User: What chemical problem does this site on the ribonuclease VapC pose for a nanobody?

Target: MIAVLTDTSVLLKWFHLEGEDEVPAARAMLRAHRAEQVDVKILDLSMYELGNILLRKLGWTARDVADQLDDVHILCGSPLALVDVWRREAADLAEQHGLSFYDAAFAAAARGLGVSLVSADRQLLAAGLAESVTGYLERMRLS

Starting nanobody: QVQLQESGGGLVQPGGSLRLSCAASGTVSGIFIDGWYRQAPGKERELVASIFLTGVTLYAESVEGRFTISRDNVKNTLYLQMNSLKPEDTAMYYCRDQKYNSWGQGTQVTVSS

Predicted starting complex, target first:
Amino acid sequence: MIAVLTDTSVLLKWFHLEGEDEVPAARAMLRAHRAEQVDVKILDLSMYELGNILLRKLGWTARDVADQLDDVHILCGSPLALVDVWRREAADLAEQHGLSFYDAAFAAAARGLGVSLVSADRQLLAAGLAESVTGYLERMRLS
Amino acid sequence: QVQLQESGGGLVQPGGSLRLSCAASGTVSGIFIDGWYRQAPGKERELVASIFLTGVTLYAESVEGRFTISRDNVKNTLYLQMNSLKPEDTAMYYCRDQKYNSWGQGTQVTVSS
Repeated sequence: MIAVLTDTSVLLKWFHLEGEDEVPAARAMLRAHRAEQVDVKILDLSMYELGNILLRKLGWTARDVADQLDDVHILCGSPLALVDVWRREAADLAEQHGLSFYDAAFAAAARGLGVSLVSADRQLLAAGLAESVTGYLERMRLS
Repeated sequence: QVQLQESGGGLVQPGGSLRLSCAASGTVSGIFIDGWYRQAPGKERELVASIFLTGVTLYAESVEGRFTISRDNVKNTLYLQMNSLKPEDTAMYYCRDQKYNSWGQGTQVTVSS
């Protein structure tokens, strides 16, 4: 069973994104995680980003936001914290690739863990720091 | 600790229907039953359906449109309505509570003509 790191863009596609690209692929990745074929890890940053998107962009109630965050916690376990070495590398990657520190933190964490980063974020993909959901599924032969 | 018990399996003809139930008991607050899995002889256990706290559902492609997962939070019971059953649905069906990593003992579903 292989570990993989995702960012907030993938979590959104798991639950809420009618009309979004790659929803079937993101759902296939969730099925693989539920079946223990892949071990999806997340950063604590994703919990804040997801909560903010649900509350501010989607207008969800506090109860529904809390339920969604609880689901993610149950599915993925305790989110990973950004440790000292990853923070320094995140700053370097952000400067080198013109990324936000938030995006670079995901890339730095994936490097520090020695795992793939799977994302739908165009800047991470263009920088070569992440794989798309569809590309990852094809490479791992997940359905 | 949570105890899970499946029921409702049986022998049914192709095209038929069954309703599985998974009852949770135990001395825990916030019991969370969130999925049905199945295992056919000689095959790996596979996810059939999940239902999350938000009510969002997820189905295996092979059962989508035919199976419906639901939950009764008052009774702490998870249901799987299985319609248009096919011989390939023959398996032992298990419920799971991911929060406590608990599994039921299973209920057999056999679809044969």

Advisor: The mostly helical site sets arginines and aspartates around a hydrophobic patch, so the binder faces both charges and a greasy surface within a small area. All structures and outcomes here are computed from predicted interfaces, not measured. Numbering runs sequentially along each chain.

User: Should I expect L58D to leave binding intact, or change it?

Advisor: Change it, for the better, in the prediction. In CDR2, L58 rests against the target's R27, L30 and R31. Aspartate gives up L30 but forms salt bridges with both arginines, while the binder's E61 loses its bridge to R31. Pairing the charges probably outweighs those losses. This candidate becomes the baseline.

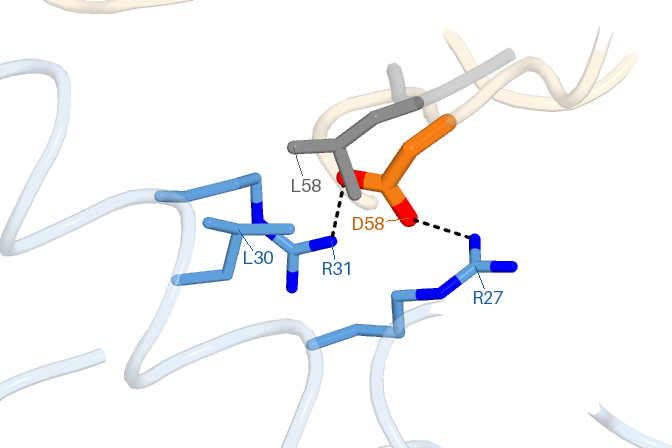
L58D, with the old side chain gray, the new one orange, and target residues R27, L30 and R31 blue. Here and below, any dashes link polar atoms that lie close in one sampled model; the description keeps to bonds found in a majority of the models.

User: Good or bad for binding: T54L?

Advisor: Bad, as modelled. T54 in CDR2 touches the target's D67 and Q68, and its backbone hydrogen-bonds to D71. Leucine also reaches the target's W60 and D64 but loses that bond, and its greasy bulk may suit these acidic surroundings poorly. T54 stays.

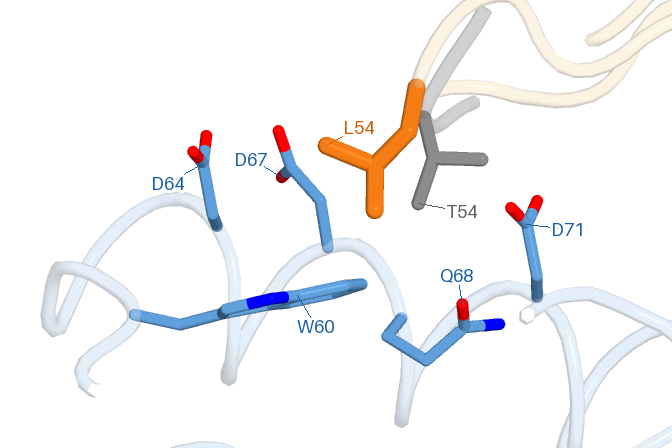
T54L with target residues W60, D64, D67, Q68 and D71.

User: Summarise the binding consequence of T54S+D58N+Q98N.

Advisor: Greatly reduced predicted binding, with no reliable placement on the target. Serine trims a methyl from T54, N58 lacks the charge that pairs with the target's R27 and R31, and N98 shortens a CDR3 side chain that reaches its R34, I74 and L75. Any of these could be responsible, and none is kept.

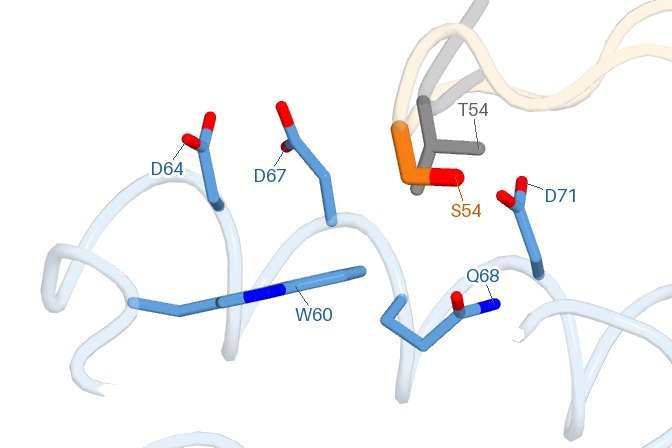
T54S with target residues W60, D64, D67, Q68 and D71.

User: Does S50E+K99F sacrifice binding strength, preserve it or add to it?

Advisor: Much of the predicted strength is sacrificed, and the binding geometry is uncertain. In the baseline, S50 of CDR2 hydrogen-bonds to the target's R34, and K99 of CDR3 leans on its I74. Glutamate complements arginine in charge but may be too long here, though phenylalanine could equally be at fault. Both are dropped.

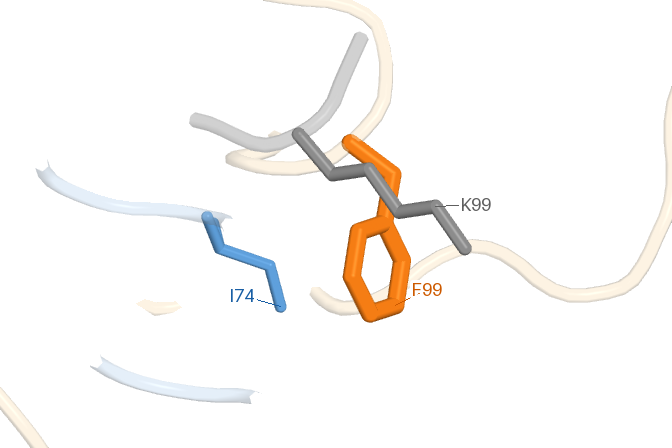
K99F, laid onto the earlier design's pose, with target residue I74.

User: Should I expect D34Q to change binding?

Advisor: Yes, much for the worse, by the prediction. The binder's D34, in CDR1, holds the target's R34 through a salt bridge and a backbone hydrogen bond. Glutamine is longer and neutral, and no dependable complex emerges, suggesting that the charge pair is an anchor. D34 stays.

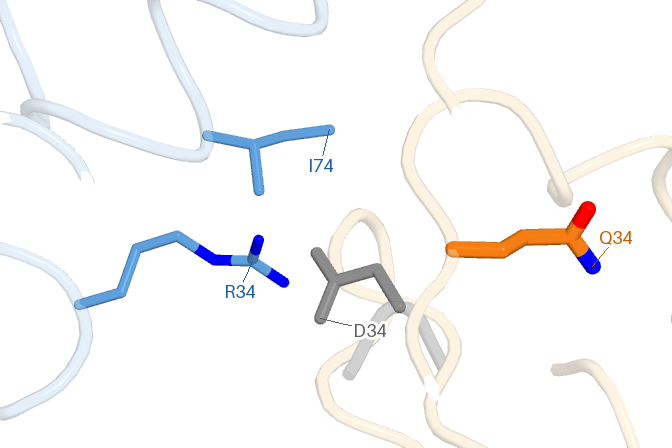
D34Q with target residues R34 and I74.

User: Is T57P good or bad for binding?

Advisor: Very bad, as computed, with no settled binding mode. T57 in CDR2 makes a backbone hydrogen bond to the target's R27. Proline has no amide hydrogen and restricts the backbone, so it may distort this stretch beside the binder's D58. The baseline stands.

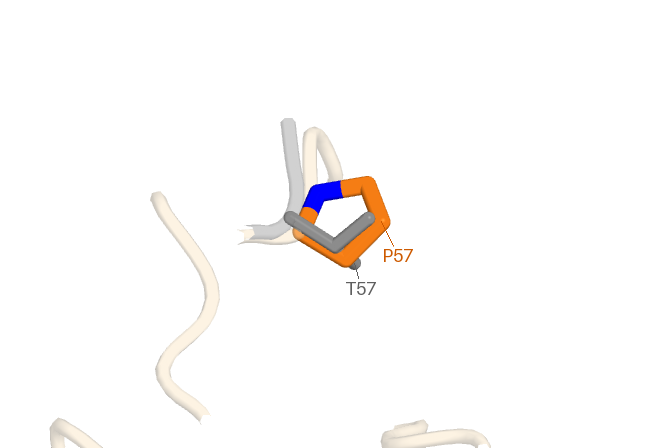
T57P, with no target residue close enough to be drawn.

User: Summarise what S29D+L53R+Q98Y does to binding.

Advisor: Predicted binding is essentially unaltered. Position 29 in CDR1 has no lasting contact either way. In CDR2, R53 gains a salt bridge to the target's D71 and keeps the backbone bond there, but leaves D70. Y98 lies against the target's R34 instead of hydrogen-bonding to it. The binder's F32 and F52 gain packing, while its Y37 and S50 lose their bonds to R34. Gains and losses may cancel, and nothing is carried forward.

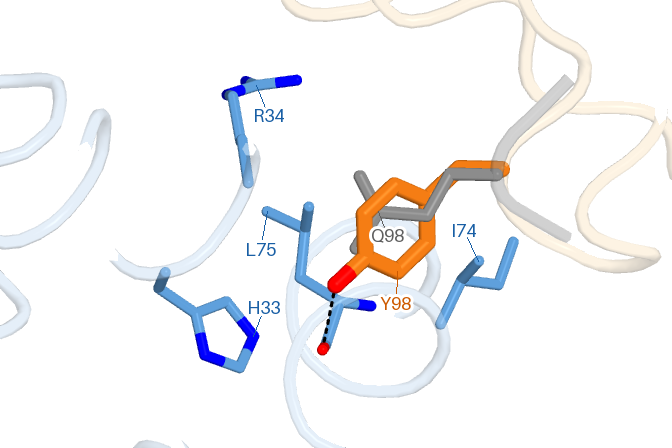
Q98Y with target residues H33, R34, I74 and L75.

User: Is binding strength gained, preserved or sacrificed with L53R+D58K?

Advisor: Sacrificed heavily, the prediction says, and the nanobody cannot be placed with confidence. Lysine puts a positive charge where D58 pairs with the target's R27 and R31. Repulsion is a plausible cause, although R53 may contribute. Neither mutation is adopted.

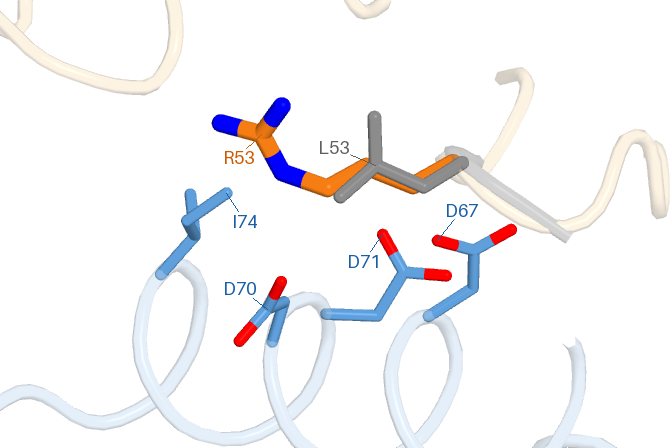
L53R, laid onto the earlier design's pose, with target residues D67, D70, D71 and I74.

User: Would S50Y+V56F+K99T leave binding intact, or change it?

Advisor: Change it, far for the worse, with no trustworthy arrangement predicted. Large rings replace S50, which bonds to the target's R34, and V56 of CDR2, which grazes its F15 and R27. Threonine shortens the side chain resting on the target's I74. Crowding is possible, but the effects cannot be separated. The baseline holds.

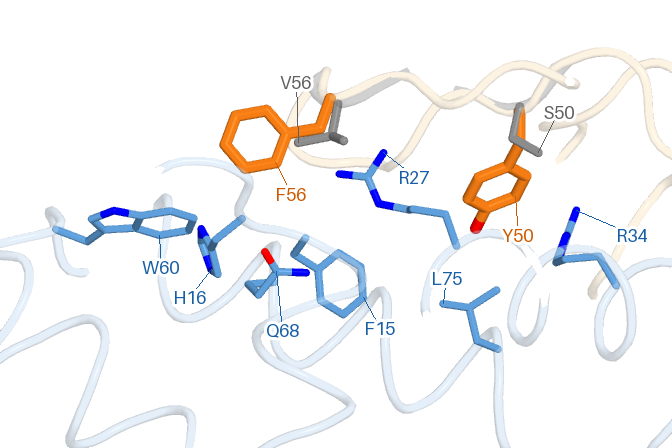
S50Y+V56F with target residues including F15, R27, R34 and W60.

User: Good or bad for binding: L53R+V56I?

Advisor: Neither, as modelled. R53 adds a salt bridge to the target's D71, and isoleucine fits against its F15 and W60, where valine hardly reaches. The binder's T54 swaps its backbone bond to D71 for a hydrogen bond to the target's Q68, and Q98 loses its bond to the target's R34. The trade appears even, so the baseline still carries only L58D.

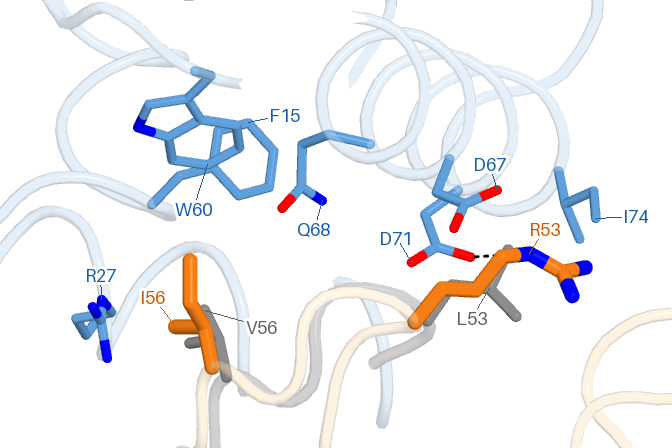
L53R+V56I with target residues including F15, W60, D67 and D71.

User: What is the binding consequence of D34W?

Advisor: Sharply reduced predicted binding, without a credible docked structure. Tryptophan puts a bulky neutral ring in place of the carboxylate facing the target's R34. Glutamine fares similarly, and both remove charge while adding size, so a short acid seems preferred. D34 remains.

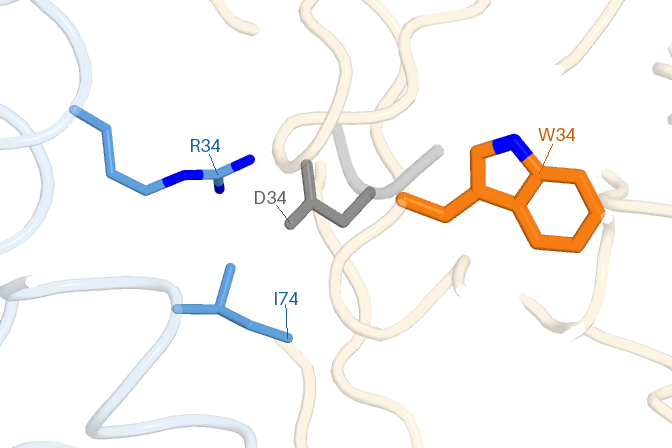
D34W with target residues R34 and I74.

User: Does F52H sacrifice, preserve or improve binding strength?

Advisor: It is expected to sacrifice a great deal, leaving the complex poorly defined. F52 in CDR2 nestles among the target's F15, L30 and L75, alongside R34. Histidine is smaller and more polar, probably a poor match for that hydrophobic patch. F52 is retained.

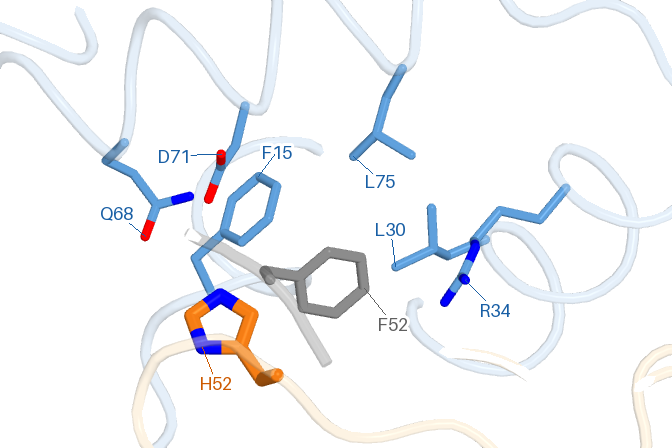
F52H with target residues including F15, L30, R34 and L75.

User: Should I expect I31V+F32N+Q98Y to leave binding intact, or change it?

Advisor: Change it, for the better, in the prediction. Y98 keeps glutamine's contacts with the target's I74 and L75, including the bond to the L75 backbone. It trades a hydrogen bond to the target's R34 for packing there and gains one to H33. In CDR1, position 31 has no stable contact before or after, and N32 gives up a glancing touch on the target's I74. The binder's L53 also picks up the target's D67. Tyrosine offers the visible gain, but the CDR1 mutations may matter too. All three join L58D in the baseline.

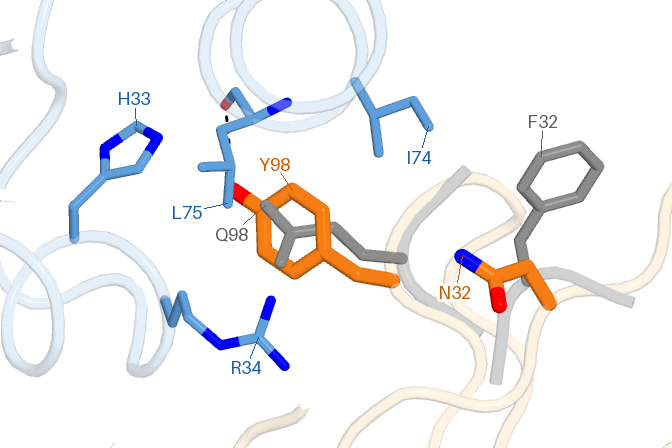
Q98Y+F32N with target residues H33, R34, I74 and L75.

User: Good or bad for binding: L53R alone on this baseline?

Advisor: Very bad, as computed. L53 lies along the target's D67, D70 and D71, with a backbone bond to D71. Arginine forms a salt bridge to D71 but loses that bond and, of the packing, keeps only D67. The binder's F52 also loses touch with the target's R34, D71 and L75. The charge pair seems to come at the cost of the loop's seating, and the candidate is set aside.

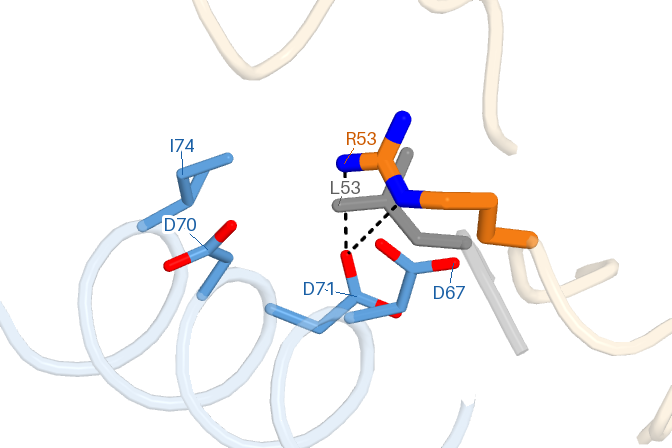
L53R with target residues D67, D70, D71 and I74.

User: Summarise the binding consequence of L53R+V56I on this baseline.

Advisor: Enhanced predicted binding. R53 now bridges to the target's D70 and D71 and keeps the backbone bond, while I56 meets its F15 and W60. The binder's T54 shifts from the target's D67 to D64 and hydrogen-bonds to Q68. The target's R34 loses its contact with F52 and its backbone bond with the binder's D34, though their salt bridge survives.

Only V56I separates this candidate from the previous one, so isoleucine makes the difference, perhaps by steadying the loop. Since the same pair is neutral on the earlier baseline, its benefit appears to depend on I31V+F32N+Q98Y. Both mutations are kept.

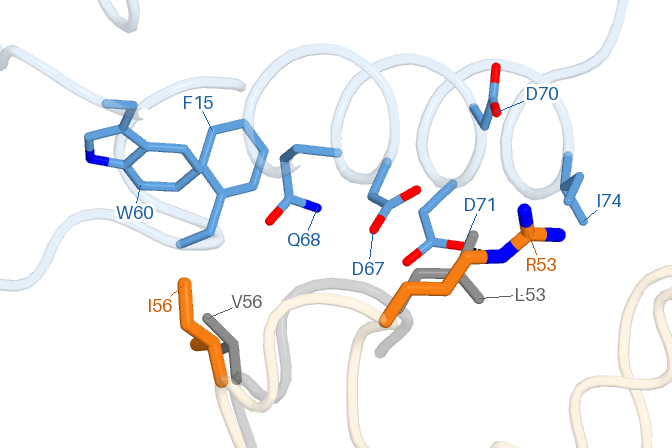
L53R+V56I with target residues including F15, W60, D70 and D71.

User: Which design is best overall?

Advisor: The one carrying I31V+F32N+L53R+V56I+L58D+Q98Y. It is predicted to bind far better than the start, with a confidently modelled interface.

Final nanobody: QVQLQESGGGLVQPGGSLRLSCAASGTVSGVNIDGWYRQAPGKERELVASIFRTGITDYAESVEGRFTISRDNVKNTLYLQMNSLKPEDTAMYYCRDYKYNSWGQGTQVTVSS

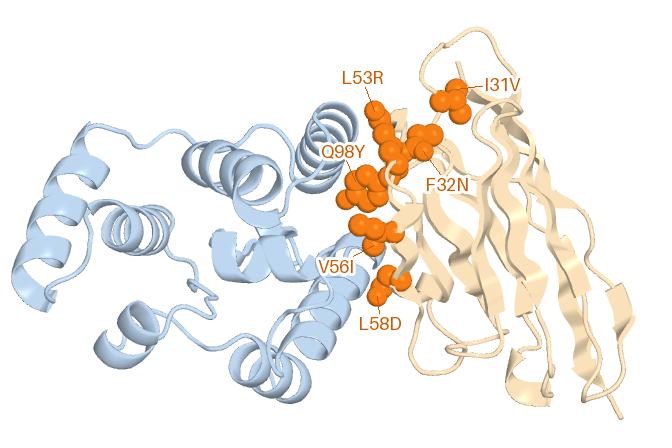
The whole final complex, with the target pale blue, the binder pale orange and side chains that differ from the start as orange spheres.

User: What does this target want from a binder?

Advisor: The predictions favor short acids facing its arginines: binder D34 against target R34, and binder D58 against target R27 and R31. They favor nonpolar side chains on the hydrophobic patch, with F52 meeting the target's F15, L30 and L75, and I56 its F15 and W60. Y98, in company with the CDR1 mutations, suits the target's H33, I74 and L75. R53 suits its D70 and D71 only conditionally, appearing in an improved design just when I56 and I31V+F32N+Q98Y are present.

They also favor keeping the binder's S50 and T54 small and polar. The things to avoid are losing the negative charge at 34 or 58, a polar ring at 52, proline at 57, and adding a salt bridge at the expense of the packing around it.